A patch of leucines and phenylalanines, spread across helix and loop, poses a double problem for a binder: it has to cover greasy side chains without leaving the nearby backbone short of hydrogen-bond partners. Here the patch belongs to a plasmid stabilization protein from Gammaproteobacteria, and the binder is a nanobody. All structures and outcomes below are computational predictions about the interface, not measurements.

Target sequence: MSLSINILRGAEQDLNDLKKYLLREFSVGAWQNSYQLIKQGLAQISSFPESGSIPPELEHLGFSNYKQIIVGKNRIIYELNNAAIYVHIICDVRRDMPTLLNKRLFLS

Starting nanobody: DVQLQESGGGLVQAGGSLRLSCAASGSTSSIAVRGWWRQAPGKEREFVARITKLGSIYLADSVKGRFTISIDSAENTLALQMNRLKPEDTAVYYCFAYQGGTYWGQGTQVTVSS

Structure prediction before any mutation:
Amino acid sequence: MSLSINILRGAEQDLNDLKKYLLREFSVGAWQNSYQLIKQGLAQISSFPESGSIPPELEHLGFSNYKQIIVGKNRIIYELNNAAIYVHIICDVRRDMPTLLNKRLFLS
Amino acid sequence: DVQLQESGGGLVQAGGSLRLSCAASGSTSSIAVRGWWRQAPGKEREFVARITKLGSIYLADSVKGRFTISIDSAENTLALQMNRLKPEDTAVYYCFAYQGGTYWGQGTQVTVSS
Repeated sequence: MSLSINILRGAEQDLNDLKKYLLREFSVGAWQNSYQLIKQGLAQISSFPESGSIPPELEHLGFSNYKQIIVGKNRIIYELNNAAIYVHIICDVRRDMPTLLNKRLFLS
Repeated sequence: DVQLQESGGGLVQAGGSLRLSCAASGSTSSIAVRGWWRQAPGKEREFVARITKLGSIYLADSVKGRFTISIDSAENTLALQMNRLKPEDTAVYYCFAYQGGTYWGQGTQVTVSS
């Protein structure tokens, strides 16, 4: 059974930023490969929403309904509730997570 | 630095209510998340509830509908209202605050007798 996936505004902007970066610094092929991996990750989340892991940065803060998967060099951080899946963040695995989490999860 | 002090614990009969408080002091303006964990004797710590600075609330399933979490910003105090208490709610309750790192209180004992 697949749940609907809702790409939140922040995650849509993350995708746009990734696209601009890869096209500028690498190639169309690099962007296409990353985007395909991200699409595959979103399909996995839709079909197996419990298969993600709790992001280490959130583990003790009571965000157990938030999960992540890794796709290539990026993380997808999503919220699972009974009705749907909400994608909050799509970011490089090396990103400064405290700053990003404040923007997207804690103070929004 | 943030210092946290819990209060309001005690002995109560099943079905009763308690209100825990956690006063925060020090440099508290950037606290992003506040909440409660508990630990019963011989058991692992268990998440209870948290609230973010902008009011997003999450409660553990075991306390949903019975416990309420809130912040009194004028007093810089986190509260946990515990209603319809059960013996299984008996534990030491710890508040926490997250501000780039996590700060913990020393705990307050809640004992629910049958």

Numbering runs sequentially along each chain, and residues are the binder's unless marked as the target's. At the start, A32 and V33 in CDR1 lie against target F106. R50 in CDR2 hydrogen-bonds to the backbone of target G62, and framework W37 to that of target H60. In CDR3, F96 and Y98 cover target L61. Each trial alters the incumbent, the best design so far.

Trial 1 makes the replacement T52L, and the target is predicted to be engaged better than by the starting design. This CDR2 threonine only grazes target F63 and F106, whereas leucine settles against both. Its longer, nonpolar side chain probably suits those rings well enough to offset the contacts lost between L54 and target S108 and between T102 and target H60. T52L is carried forward.

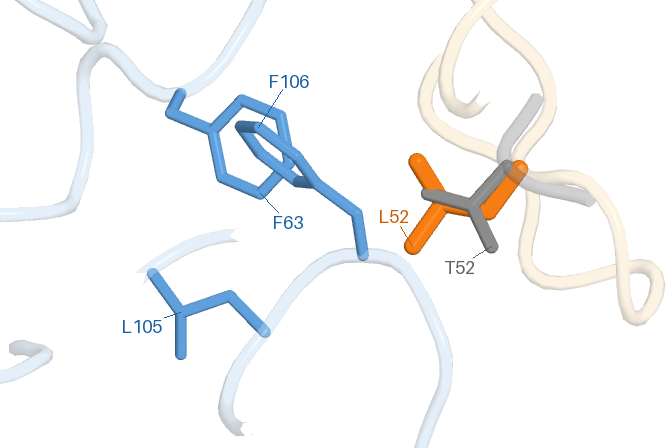
T52L beside target F63, L105 and F106, with the old side chain gray, the new one orange and target residues blue. The close-ups each come from a single predicted structure, whose polar contacts are dashed; the description keeps to bonds found in a majority of the models.

Trial 2 compares A32Y with the incumbent, and the computed outcome is strongly positive for binding. Alanine reaches only target F106, while tyrosine also spans target N102 and L107, suggesting that the ring covers surface a methyl group cannot. Nearby, L52 and L54 meet target S108, L54 with a hydrogen bond between backbones, although K53 leaves target L107 and Y58 loses its bond to target S64. A32Y is kept.

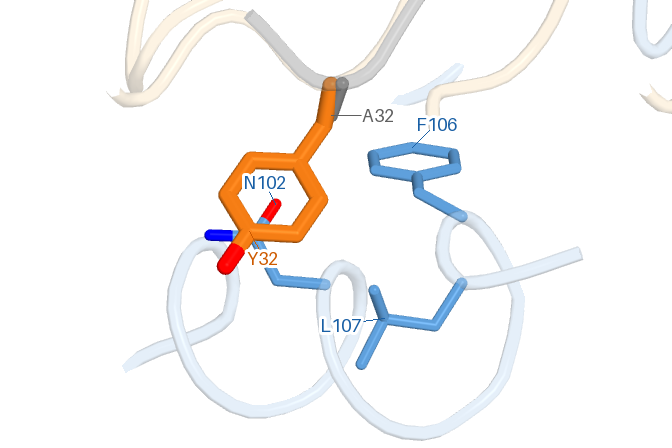
A32Y with target N102, F106 and L107.

In trial 3, V33F is expected to leave the binder far less able to bind. Valine touches target F106, and phenylalanine adds target L61 and F63. But F96 loses target L61, and W37 loses its hydrogen bond to the backbone of target H60. The bulky ring may crowd its neighbours out of position, despite some new CDR2 contacts. V33 stays.

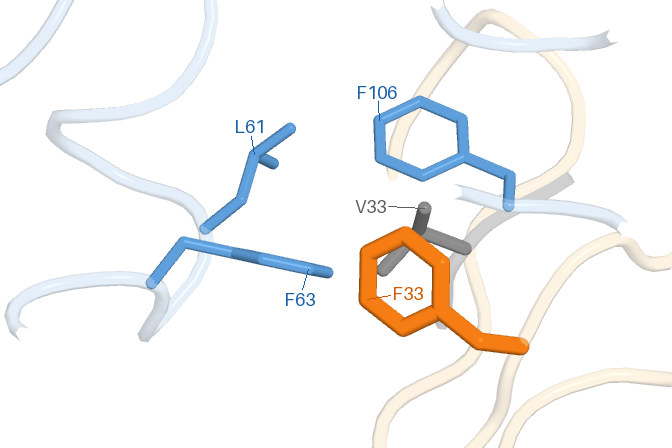
V33F with target L61, F63 and F106.

In trial 4, R50T is predicted to perform far worse than the incumbent. Arginine lies against target F63 while bonding to the backbone of target G62, and threonine is probably too short to do both. The variant cannot be placed reliably on the target, so its contacts are unknown. R50 is retained.

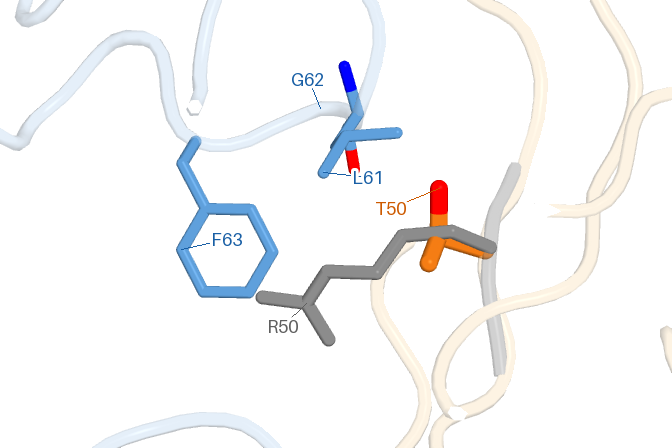
R50T laid onto the earlier design's pose, with target L61, G62 and F63.

With R50Y in place for trial 5, modelled engagement is far poorer than the incumbent's. Again no trustworthy arrangement emerges. Tyrosine offers bulk and a hydroxyl, but its rigid ring presumably cannot deliver a donor to the target backbone as flexible arginine does. The replacement is dropped.

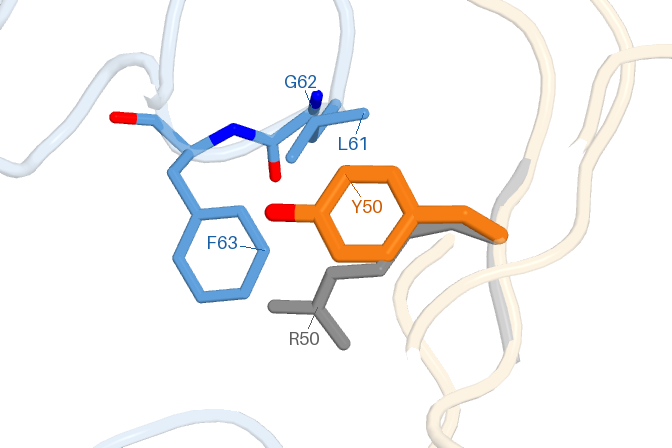
R50Y laid onto the earlier design's pose, beside target L61, G62 and F63.

Trial 6 sets Y32M against the incumbent, with a computed outcome that is negative for binding. Methionine still touches target N102, F106 and L107, but L52 and L54 lose their hold on target S108. A flexible chain may brace this end of the target less well than a flat ring. Y32 stays.

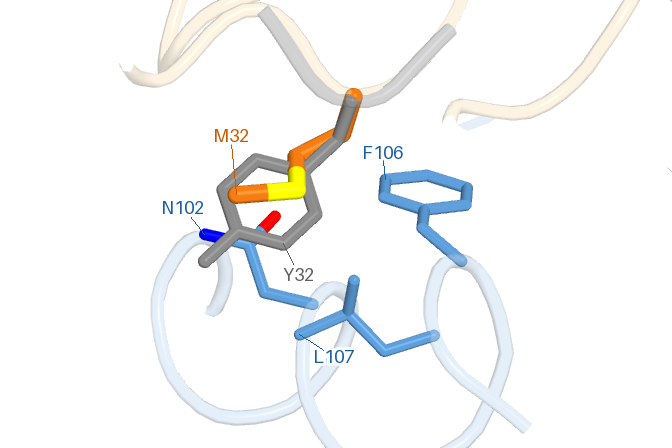
Y32M with target N102, F106 and L107.

In trial 7, Y32Q is expected to make the binder less able to bind. Glutamine hydrogen-bonds to target N102 and keeps touching target F106, but gives up target L107. The new bond apparently does not repay the loss of broad aromatic contact, and tyrosine remains.

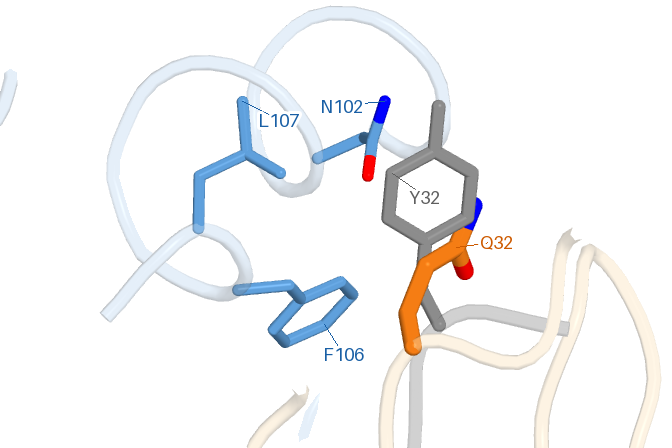
Y32Q with target N102, F106 and L107.

In trial 8, Y58P performs far worse than the incumbent in the prediction. This CDR2 tyrosine rests on target G62, while the variant has no dependable placement. Proline removes the aromatic ring and a backbone NH and restricts the chain, so it may distort the binder's strand. Y58 is kept.

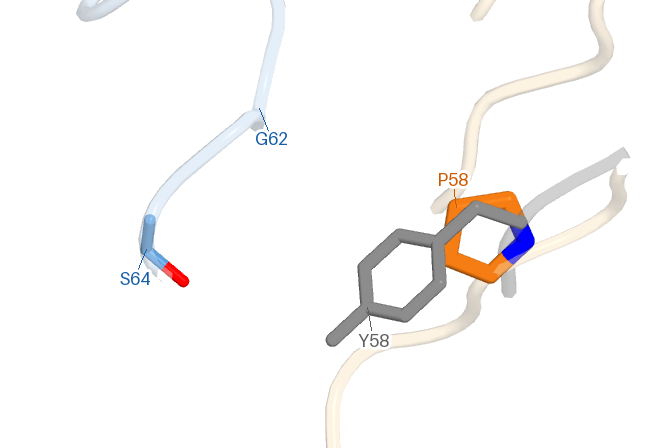
Y58P with target G62 and S64.

With F96W in trial 9, the target is predicted to be held far less well than by the incumbent. Either ring touches target L61, and Y58 gains contacts with target S64 and N65, yet W37 loses its bond to the backbone of target H60. As with V33F, extra bulk seems to disturb a neighbouring hydrogen bond. F96 stays.

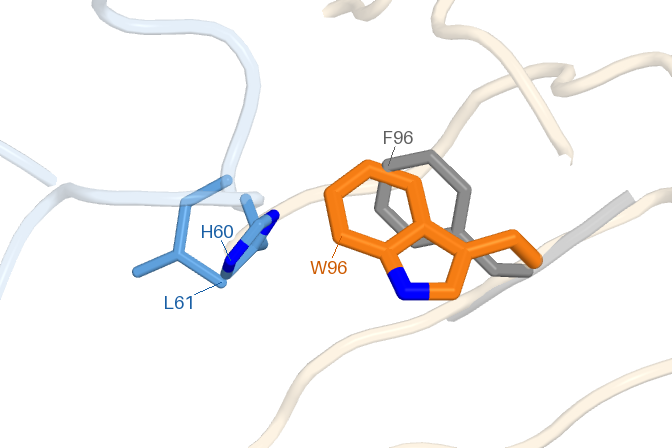
F96W with target H60 and L61, the old binder laid onto the new pose.

Trial 10 compares Q99A with the incumbent, and the computed outcome is positive for binding. Neither side chain at this CDR3 position keeps a steady contact with the target, though R50 now also rests against target G62. The effect may be indirect, and the contacts do not really explain it. Q99A joins T52L and A32Y in the incumbent.

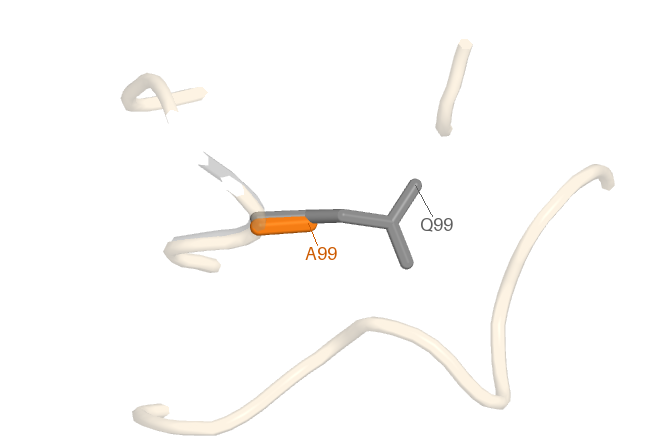
Q99A, with no target residue close enough to be drawn.

In trial 11, R50F is expected to leave the binder far less able to bind. The incumbent's arginine now bonds to the backbone of target L61 and G62, which a phenylalanine side chain cannot do. The variant's position on the target is unresolved, but together with threonine and tyrosine it suggests that this site needs both reach and hydrogen-bond donors. R50 remains.

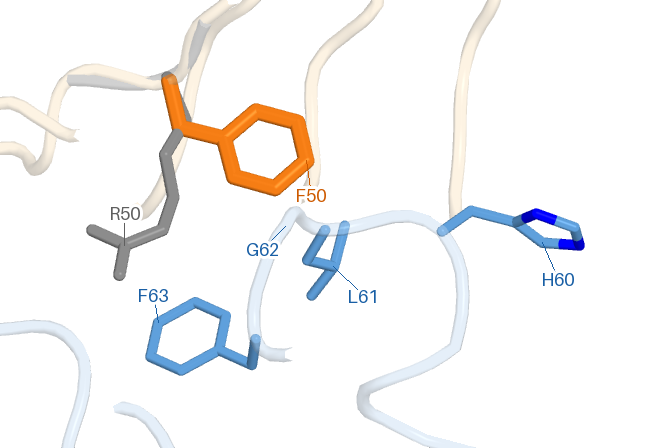
R50F laid onto the earlier design's pose, with target H60, L61, G62 and F63.

In trial 12, L52N is predicted to fare far worse than the incumbent. Asparagine hydrogen-bonds to the backbone of target F106 but loses leucine's contacts with target F63 and S108, and L54 also releases target S108. A polar amide seems a poor match for the space beside these phenylalanines. L52 stays.

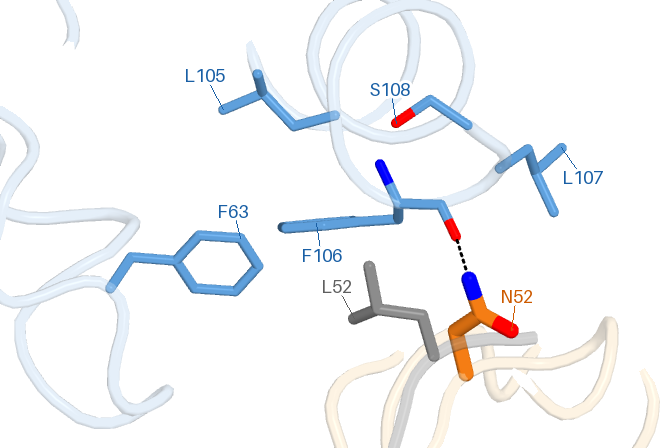
L52N with target F63, L105, F106, L107 and S108.

With S56H in trial 13, modelled engagement is worse than the incumbent's. This CDR2 serine sits against target S108, backbone bonded to backbone. Histidine still bonds to that residue's backbone, but the main-chain pairing and close packing disappear, both here and at L54. A small side chain probably lets the loop approach more closely, and S56 is kept.

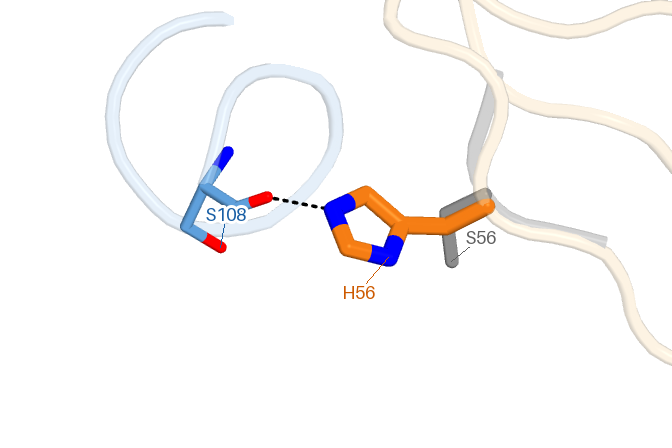
S56H with target S108.

Trial 14 weighs T102F against the incumbent, and the computed outcome is strongly negative for binding. The CDR3 threonine just brushes target L61, whereas phenylalanine presses on target H60 and L61. Meanwhile framework W104 loses target H60, and R50 no longer rests against target G62. The new ring may displace contacts worth more than its own. T102 stays.

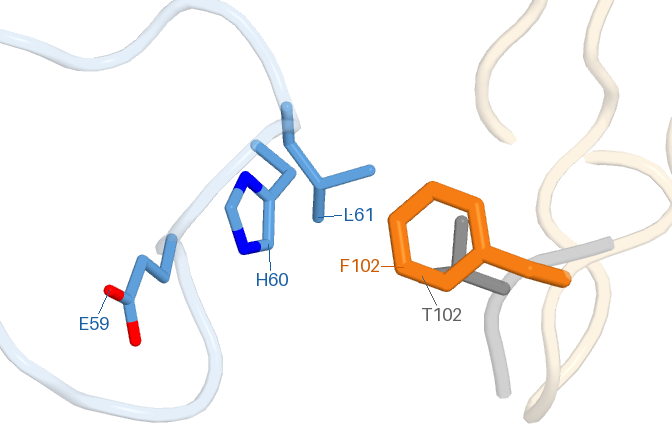
T102F with target E59, H60 and L61.

In trial 15, G100Y is expected to leave the binder less able to bind. Where this CDR3 glycine hardly reaches target P98, tyrosine lies against it and bonds to target N102. However, R50 loses its bond to the backbone of target L61, and W104 leaves target H60. The loop may have to shift to fit the ring. G100 is retained.

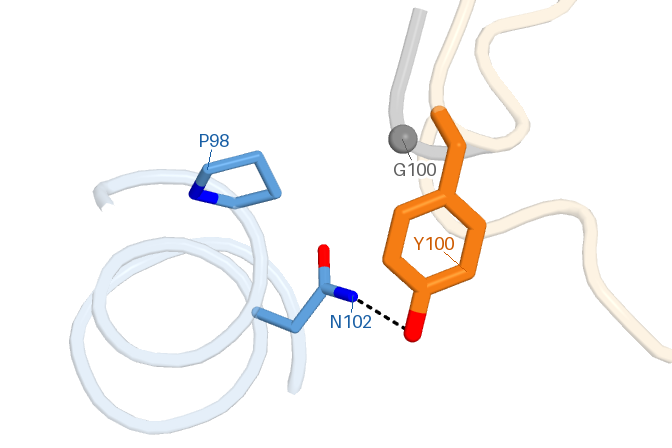
G100Y with target P98 and N102.

In trial 16, L52I is predicted to perform far worse than the incumbent. Isoleucine keeps target F63 and F106 but loses target S108, as do the backbone hydrogen bonds from L54 and G55. Like the original threonine, it branches close to the backbone, so shape appears to matter here as well as hydrophobicity. Leucine stays.

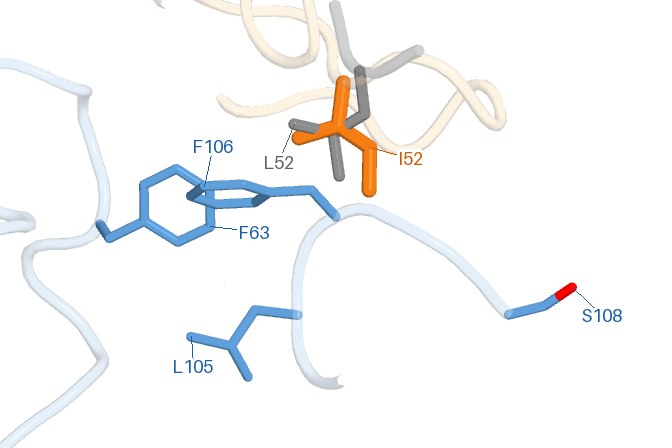
L52I with target F63, L105, F106 and S108.

The best design overall is A32Y+T52L+Q99A, which is predicted to bind far better than the start and has a confidently modelled interface.

Final sequence: DVQLQESGGGLVQAGGSLRLSCAASGSTSSIYVRGWWRQAPGKEREFVARILKLGSIYLADSVKGRFTISIDSAENTLALQMNRLKPEDTAVYYCFAYAGGTYWGQGTQVTVSS

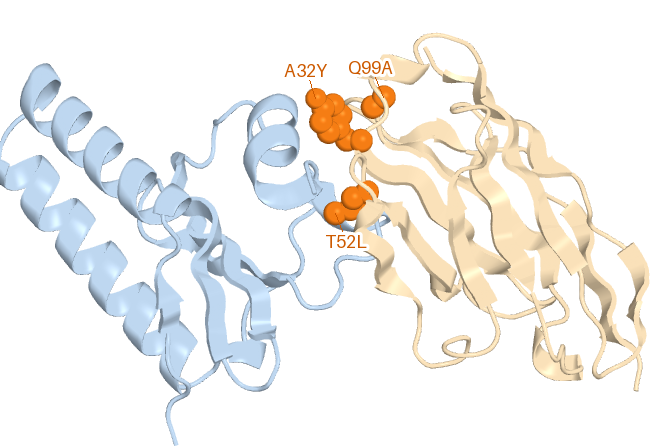
The whole final complex, with the target pale blue, the binder pale orange and the side chains changed by A32Y+T52L+Q99A as orange spheres.

Against this target, the predictions favor well-fitted nonpolar contact around target L61, F63 and F106: a broad aromatic ring at binder position 32, a compact valine at 33, leucine at 52, and the rings of F96 and Y98. They also favor hydrogen bonds to the target's backbone, from W37 to target H60, from arginine at 50 to target L61 and G62, and between the main chain of L54, G55 and S56 and target S108. Alanine is preferred to glutamine at 99, for unclear reasons.

The predictions argue against replacing R50, placing a polar or beta-branched residue at 52, introducing proline at 58, or adding larger rings at 33, 56, 96, 100 or 102. Extra contact appears to pay only when the existing hydrogen bonds to the target's backbone survive it.